# Antibody Fv designs against an anti-sigma factor antagonist

The target was an anti-sigma factor antagonist from unclassified Candidatus Rokubacteria.

Target sequence: MEIAVRRESSLIIVDMAGEIDVNAVARIRDTLGDLTKAASPQIVVNLTGATYIDSSGLGILMAARREALKGGGRLALCGMTKDVRMVLELTRLNKFFEIYDDEATARARFT

Starting Fv, numbered sequentially along each chain: VH: EVQLVESGGGLVQPGGSLRLSCAASGFTIIFRYVSWVRQAPGKGLEWVATINIRSGTTYYLDSVKGRFTISRDSSKNTLYLQMNSLRAEDTAVYYCAPGVNFLFPYWGQGTLVTVSS VL: DIQMTQSPSSLSASVGDRVTITCKASQNISFNTAWYQQKPGKAPKTLIYLAEFLFTGVPSRFSGSGSGTDFTLTISSLQPEDFATYFCLQTYSPPLTFGQGTKVEIK

Structure prediction before any mutation:
Amino acid sequence: MEIAVRRESSLIIVDMAGEIDVNAVARIRDTLGDLTKAASPQIVVNLTGATYIDSSGLGILMAARREALKGGGRLALCGMTKDVRMVLELTRLNKFFEIYDDEATARARFT
Amino acid sequence: EVQLVESGGGLVQPGGSLRLSCAASGFTIIFRYVSWVRQAPGKGLEWVATINIRSGTTYYLDSVKGRFTISRDSSKNTLYLQMNSLRAEDTAVYYCAPGVNFLFPYWGQGTLVTVSS
Amino acid sequence: DIQMTQSPSSLSASVGDRVTITCKASQNISFNTAWYQQKPGKAPKTLIYLAEFLFTGVPSRFSGSGSGTDFTLTISSLQPEDFATYFCLQTYSPPLTFGQGTKVEIK
Repeated sequence: MEIAVRRESSLIIVDMAGEIDVNAVARIRDTLGDLTKAASPQIVVNLTGATYIDSSGLGILMAARREALKGGGRLALCGMTKDVRMVLELTRLNKFFEIYDDEATARARFT
Repeated sequence: EVQLVESGGGLVQPGGSLRLSCAASGFTIIFRYVSWVRQAPGKGLEWVATINIRSGTTYYLDSVKGRFTISRDSSKNTLYLQMNSLRAEDTAVYYCAPGVNFLFPYWGQGTLVTVSS
Repeated sequence: DIQMTQSPSSLSASVGDRVTITCKASQNISFNTAWYQQKPGKAPKTLIYLAEFLFTGVPSRFSGSGSGTDFTLTISSLQPEDFATYFCLQTYSPPLTFGQGTKVEIK
């Protein structure tokens, strides 16, 4: 699993690729923990490269969203693959997260 | 309709072997994980093993490592738990629990394994 | 290994009572907890996943809460069909571990 951070003005884009599972949790927690500590963090998690997500991955994204909201910011997801979308739909977290079809759409709503 | 049928339980002597089966039918395309969970008579639930059926990655309870093997027959949509070197403490009802991850939305009815002389 | 300490081990309550069952994890597991109901001779049924989300078909009198180490299952108004044993499960990482169970008896 690969994770990269892009900073564009006040918007932070976090690219995640591969399987978002128990093996990835520490790296995701460390990366998002720092980003969500900013004042009013504006975060888009780009899932275009994500091939799967499990309950560990869902849990860490839920925690990051909570911290972003606590700081007066927000966290959205974009670019979900078919398998990731099915997992969110099974768990009904597709209705919990702010979700966009792609990064361009998400950027438009954050600015 | 999702249906789960466990089979292969029975009475076996200590040191013996059994192979449990879990046959799934219906919509299972999003189930990447299958777990076995057991319950000794009058006791709580104990996780035994999980396989990620896409990657083949397996996880086992320490007390069963080297004795139990979880596997898949890709041609039959059937999961197996091969249990070798069985001990009295392995006596339990064994449940098959397919899931998206470590979430177990569906449970079979279980199959009883009794290990005694 | 992550331990889940469930309490109480048993309780008796009347129909209509509010019932609370707790689980404590030995380390921070974020929201990675599920709750199951099991009646005698039956397979477990899923009630709650990710600490707070009700599984499909579960009555709204059931609720879950918590994050980190402390998790709670609540039955707001106990019904006769709710007598059962309840288990929490940590879903954070293998080895997956259940709480020891809470037997709920109806007076």

Nothing was measured in the laboratory; every structure and outcome below is a computed prediction.

## Light-chain aromatics and CDR-H3

Heavy-chain Leu103→Phe + light-chain Phe31→His weakened the predicted interaction relative to the parent, here the starting Fv. Leu103, in CDR-H3, had rested against target Ser55, and Phe31, in CDR-L1, against Met62, Ala63 and Arg66 of a target helix. The variant could not be placed reliably on the target, so its new contacts were unknown.

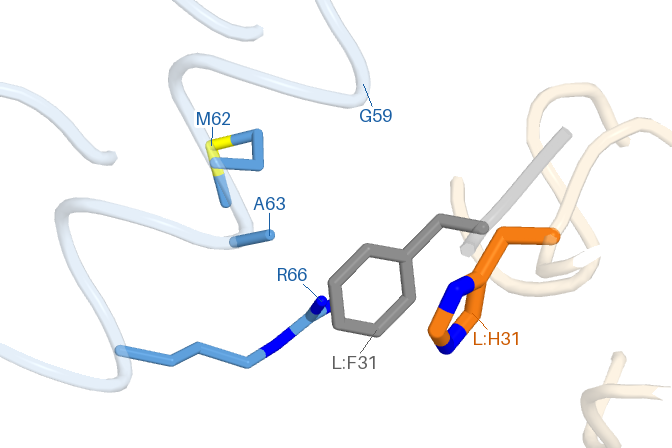
Light-chain Phe31→His near target Met62, Ala63 and Arg66, with the old side chain gray, the new one orange and target residues blue. In every panel, a dashed line is a polar contact in that particular model; the text counts only contacts that most of the models share.

The next design carried heavy-chain Asn101→Asp + light-chain Phe53→Leu + light-chain Thr91→Val, and predicted binding worsened. Asn101 had lain against target Asp54 and Ser55, Phe53 had covered target Met62, Leu93 and Phe96, and light-chain Thr91 had grazed target Ser55 and Ser56. No dependable pose emerged. A new negative charge beside target Asp54 may have been repelled, although no swap was isolated.

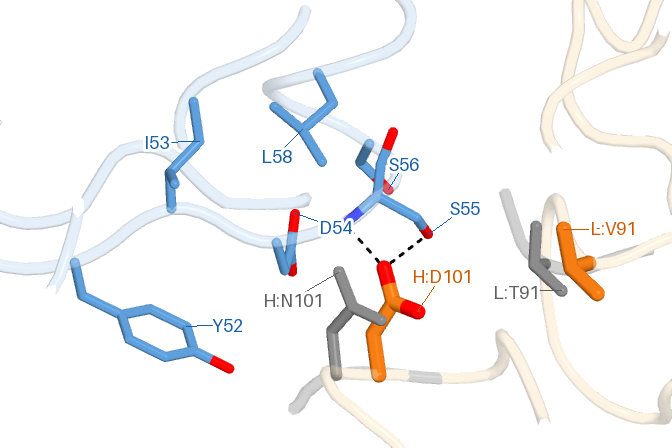
Heavy-chain Asn101→Asp + light-chain Thr91→Val near target Asp54, Ser55 and Ser56.

When light-chain Phe31→Leu was introduced alone, modelled binding weakened, and the pose was again uncertain. Leucine kept the hydrophobic character, so the loss suggested that the target surface at Met62, Ala63 and Arg66 suited a broad aromatic ring. That reading also fitted the smaller, more polar histidine.

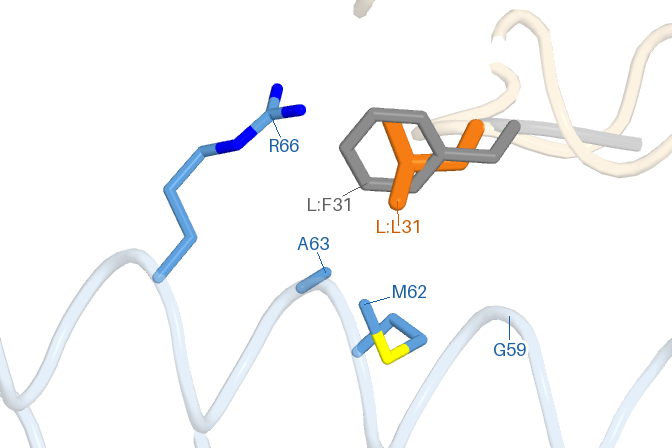
Light-chain Phe31→Leu near target Met62, Ala63 and Arg66.

Grafting light-chain Tyr49→Leu onto the parent loosened its predicted grip. This framework tyrosine had pressed against target Thr91 and hydrogen-bonded to its backbone. The variant's placement was unresolved, but leucine's side chain cannot form that bond, which plausibly explained the loss.

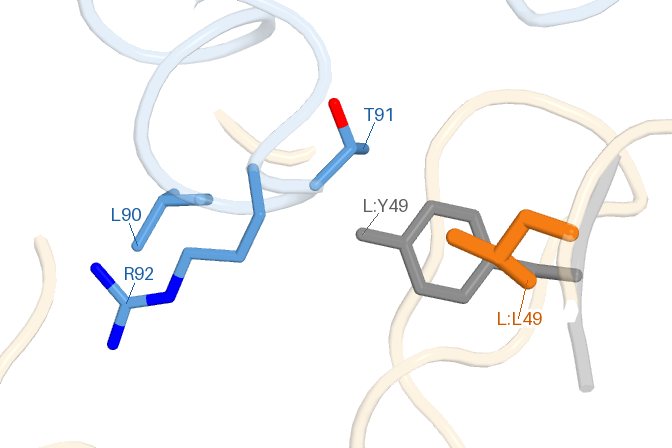
Light-chain Tyr49→Leu near target Leu90, Thr91 and Arg92.

## Heavy-chain contacts around target Asp54

For the heavy-chain Asn101→Gly variant, predicted binding strength grew greatly, and this design became the parent. Whereas asparagine had lain against target Asp54 and Ser55, glycine only brushed them and target Tyr52. In CDR-H1, heavy-chain Tyr33 gained packing and a hydrogen bond with target Asp54, and Ile30 reached target Asp83. Removing the side chain probably relieved crowding or freed the backbone, letting neighbouring residues settle onto the target.

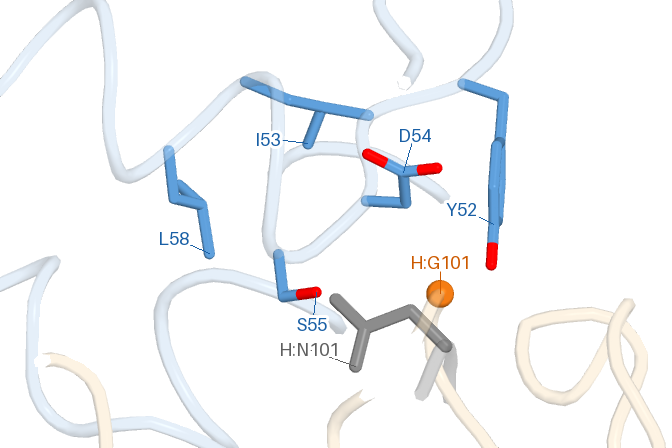
Heavy-chain Asn101→Gly near target Tyr52, Asp54 and Ser55.

Heavy-chain Tyr33→Phe + heavy-chain Gly101→Ala + light-chain Leu50→Val was predicted to lower affinity sharply, and no reliable pose was found. Phenylalanine lacked the hydroxyl that had bonded to target Asp54, alanine restored a side chain at position 101, and valine shortened a residue that had met target Leu58. Any of these could have contributed.

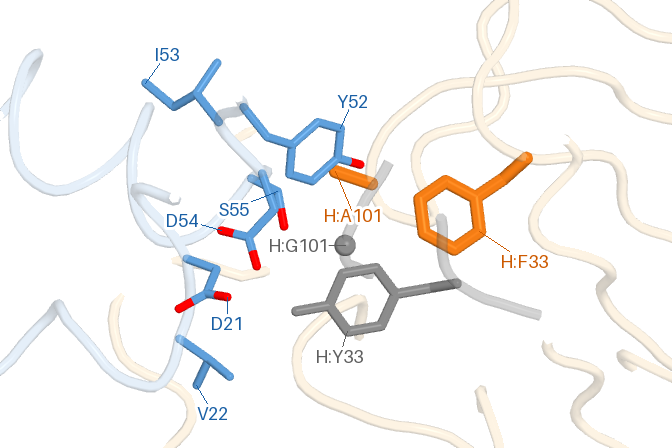
Heavy-chain Gly101→Ala + Tyr33→Phe near target Tyr52, Asp54 and Ser55.

Heavy-chain Tyr33→Lys left the predicted interaction about the same, and the parent was retained. A salt bridge to target Asp54 replaced the tyrosine's hydrogen bond and packing. The aspartate apparently accepted either a hydroxyl or a positive charge as its partner.

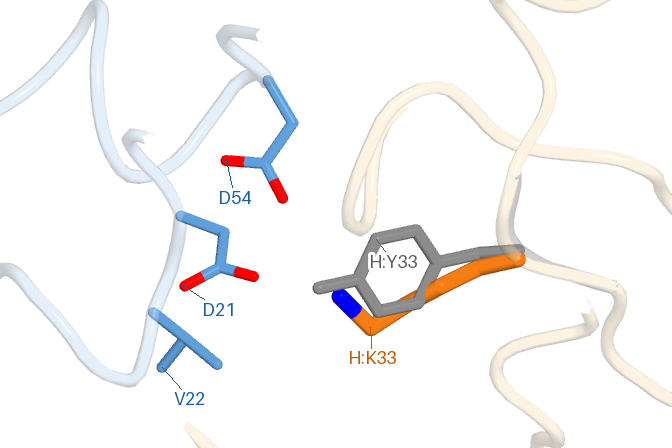
Heavy-chain Tyr33→Lys near target Asp21, Val22 and Asp54.

## CDR-H3 and CDR-L2

With heavy-chain Phe102→Met + light-chain Phe53→Ile, computed binding worsened. Methionine kept the backbone hydrogen bond to target Ser55, but isoleucine reached only target Leu93, where the ring had also covered Met62 and Phe96. Heavy-chain Arg32 lost its salt bridge to target Asp83, while heavy-chain Arg54 gained one to target Glu19. As with the earlier leucine, an aliphatic side chain at light-chain 53 may have been too small for this hydrophobic patch.

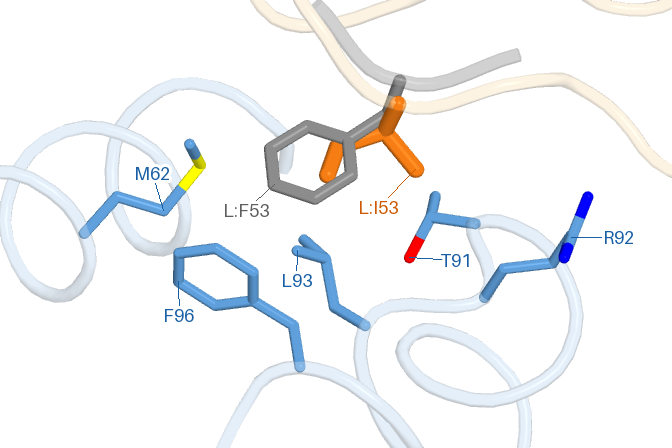
Light-chain Phe53→Ile near target Met62, Leu93 and Phe96.

When heavy-chain Phe102→Leu + light-chain Leu50→Ile was introduced, predicted binding weakened greatly. Leu102 lost the backbone hydrogen bond to target Ser55 and barely reached that residue. Ile50 kept target Leu58 and added Met62, and heavy-chain Arg54 again paired with target Glu19. The lost bond was a plausible cause, but an effect of isoleucine's different branching could not be excluded.

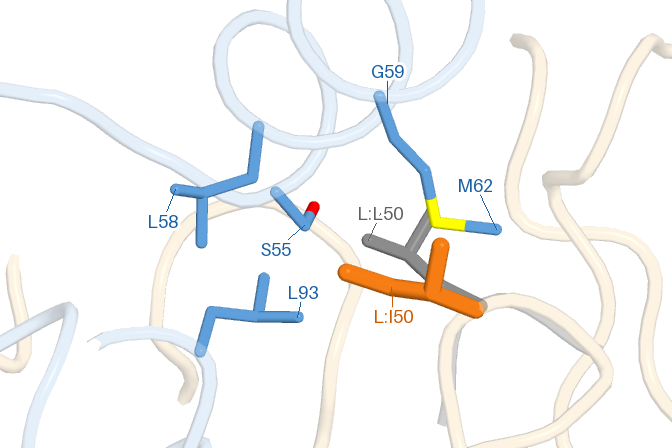
Light-chain Leu50→Ile near target Leu58 and Met62.

## CDR-H1 and the surrounding loops

Adding heavy-chain Ile29→Gln + Arg32→Asn + Gly99→Arg to the parent greatly loosened its modelled grip. Gln29, like isoleucine, only grazed target Asp83. Asn32 stayed against target Tyr52 but gave up the salt bridges to Glu19 and Asp83, while Arg99 made only glancing contact where glycine had made no steady one. Heavy-chain Arg54 picked up target Asp83, but heavy-chain Ile30 and Tyr33 lost their hydrogen bonds to target Tyr52 and Asp54. Lost charge pairing and added bulk may both have unsettled the loops.

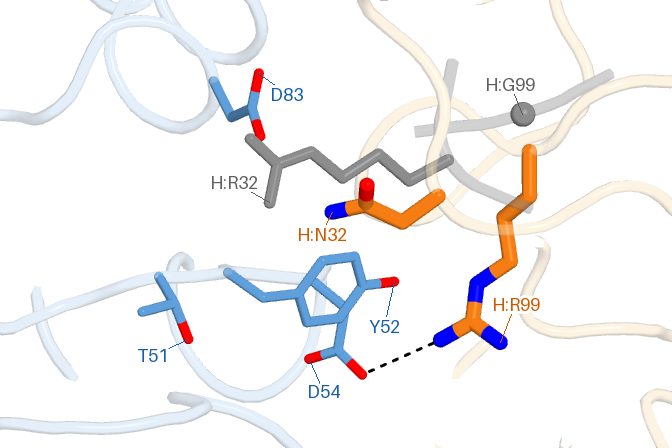
Heavy-chain Arg32→Asn + Gly99→Arg near target Tyr52, Asp54 and Asp83, with the old binder laid onto the new pose.

For heavy-chain Ile29→Ser + light-chain Ser30→Leu, predicted binding strength grew, and both swaps passed into a new parent. Ser29 turned a marginal contact with target Asp83 into a hydrogen bond. Leu30 lay against target Ile60 and Ala63, a nonpolar surface that serine had scarcely reached. Heavy-chain Arg32 and light-chain Asn32 also gained hydrogen bonds to the target backbone at Thr51 and Ser55, respectively. Both swaps matched their surroundings chemically, so neither could take sole credit.

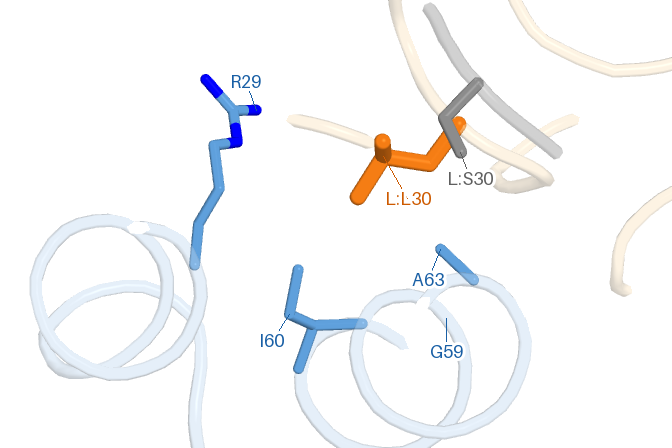
Light-chain Ser30→Leu near target Ile60 and Ala63.

Heavy-chain Gly99→Gln + light-chain Glu52→Ile was predicted to lower affinity markedly. Ile52 made fuller contact with target Met62 than glutamate had, and Gln99, like glycine, only skimmed target Tyr52. However, heavy-chain Tyr33 lost its hydrogen bond to target Asp54, and heavy-chain Val100 lost its backbone-to-backbone bond with target Ser55. New light-chain bonds to target Ser55 and Ser56 evidently did not compensate. As with arginine, a side chain at position 99 may have distorted CDR-H3.

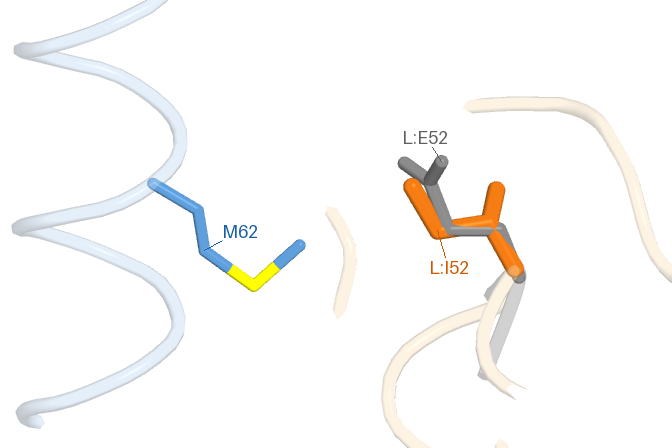
Light-chain Glu52→Ile near target Met62.

Heavy-chain Ile30→Val + Tyr33→Lys + Val100→Leu strengthened the predicted interaction, and this design became the parent. Val30 kept its backbone hydrogen bond to target Tyr52 and its contacts with Asp83, Met86 and Val87, trading Leu90 for packing on Tyr52. Lys33 formed the salt bridge to target Asp54. Leu100 kept the backbone bonds to target Ser55 but no longer packed against Asp54 or Val87. Light-chain Leu50 gained target Leu93, while the hydrogen bonds acquired with the previous parent disappeared. Lys33 alone had been neutral earlier, and the contacts did not clearly explain the gain.

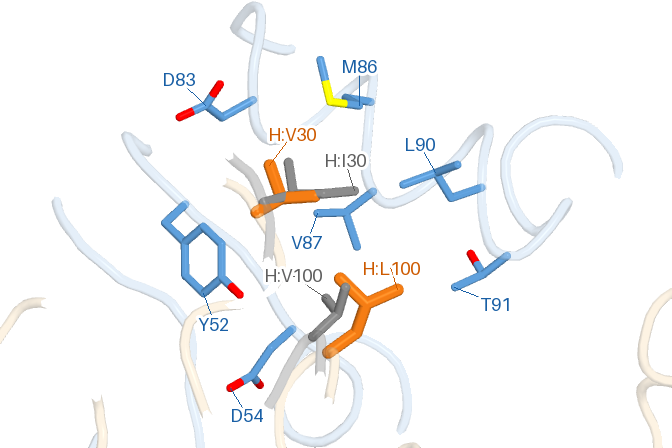
Heavy-chain Ile30→Val + Val100→Leu near target Tyr52, Asp54, Asp83, Met86 and Val87.

## The light-chain face, CDR-H2 and CDR-H3

With heavy-chain Tyr59→Arg + light-chain Leu50→Gln, computed binding worsened greatly. Arg59, in CDR-H2, lost the hydrogen bond to target Asn23 and found no steady partner. Gln50 left target Leu58, Met62 and Leu93 for Ser55 and Gly59, consistent with a polar amide fitting poorly in a hydrophobic patch. Light-chain Glu52 gained a salt bridge to target Arg66, but heavy-chain Arg32 and Lys33 lost theirs to target Asp83 and Asp54.

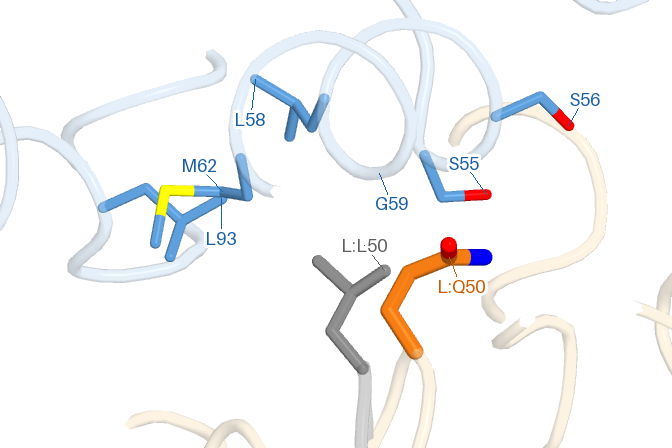
Light-chain Leu50→Gln near target Ser55, Leu58, Gly59, Met62 and Leu93.

When heavy-chain Leu103→Pro + heavy-chain Phe104→Lys + light-chain Leu30→Tyr was introduced, predicted binding weakened sharply. Pro103 met target Leu90 and Thr91 instead of Ser55, and position 104 had no steady target contact before or after. Tyr30 kept target Ile60 and Ala63 and added Arg29. Heavy-chain Leu100 lost its backbone-to-backbone bond with target Ser55, suggesting that proline, lysine or both had reshaped CDR-H3.

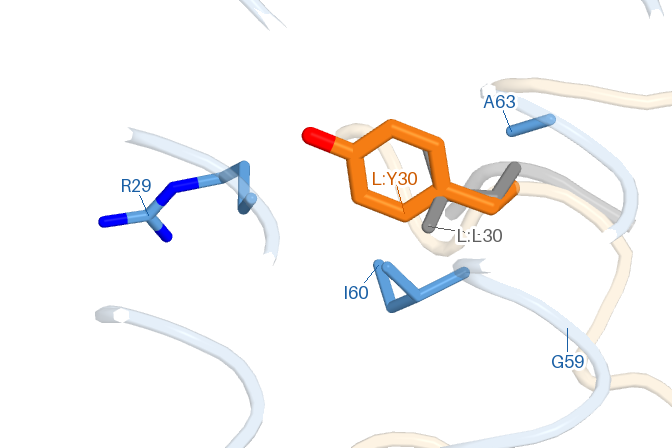
Light-chain Leu30→Tyr near target Arg29, Ile60 and Ala63.

Grafting light-chain Leu30→Tyr + Tyr49→Trp onto the parent loosened its predicted grip. Tyr30 again added target Arg29. Trp49 lay against target Leu90 and Thr91 but lacked the hydrogen bond to the Thr91 backbone. Together with the leucine result, this suggested that the hydroxyl of light-chain Tyr49 mattered more than bulk, although Tyr30 may have shared responsibility.

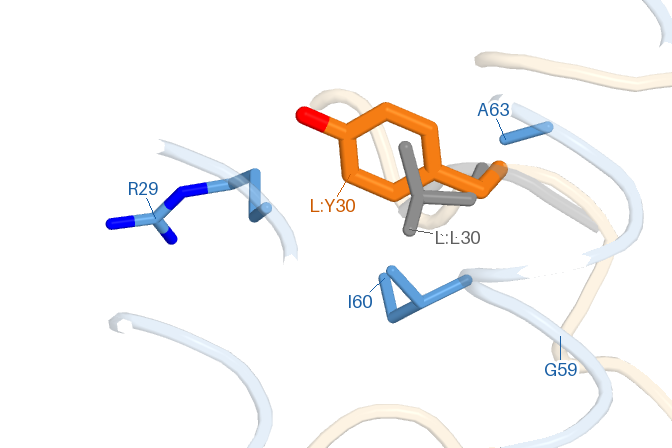
Light-chain Leu30→Tyr beside target Arg29, Gly59, Ile60 and Ala63.

## The assembled interface

The best design combined heavy-chain Ile29→Ser + Ile30→Val + Tyr33→Lys + Val100→Leu + Asn101→Gly with light-chain Ser30→Leu. It was predicted to bind far better than the starting Fv, with a confidently modelled interface.

Its sequence: VH: EVQLVESGGGLVQPGGSLRLSCAASGFTSVFRKVSWVRQAPGKGLEWVATINIRSGTTYYLDSVKGRFTISRDSSKNTLYLQMNSLRAEDTAVYYCAPGLGFLFPYWGQGTLVTVSS VL: DIQMTQSPSSLSASVGDRVTITCKASQNILFNTAWYQQKPGKAPKTLIYLAEFLFTGVPSRFSGSGSGTDFTLTISSLQPEDFATYFCLQTYSPPLTFGQGTKVEIK

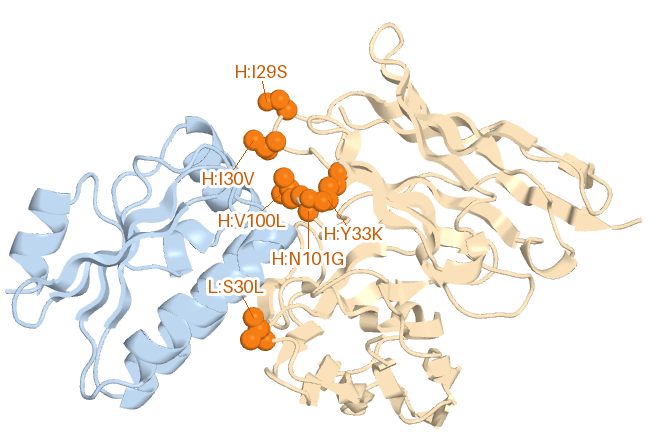
The whole complex, with the target pale blue, the binder pale orange and side chains that differ from the start shown as orange spheres.

Around target Tyr52, Asp54 and Ser55, the predictions favored close backbone contact. Glycine at heavy-chain 101 gave the only gain traced to a single swap, and heavy-chain 30, 100 and 102 supplied backbone hydrogen bonds. The target's acidic residues were matched by heavy-chain Arg32, bridging Glu19 and Asp83, and by lysine or tyrosine at heavy-chain 33, facing Asp54. A branched hydrophobic residue at heavy-chain 30 covered target Met86 and Val87.

On the light chain, the predictions favored nonpolar coverage: Leu30 on target Ile60 and Ala63, Phe31 on target Met62, Ala63 and Arg66, and Leu50 and Phe53 on the target patch formed by Leu58, Met62, Leu93 and Phe96. They also favored Tyr49, with its hydrogen bond to the backbone of target Thr91.

The predictions disfavored leucine at light-chain 31 or 49. On weaker evidence from combined swaps, they also argued against side chains at heavy-chain 99 or 101, replacing heavy-chain Arg32, Tyr59, Phe102 or Leu103, and replacing light-chain Leu50 or Phe53. Extra contacts elsewhere did not rescue designs that lost the hydrogen bonds to target Asp54 and Ser55.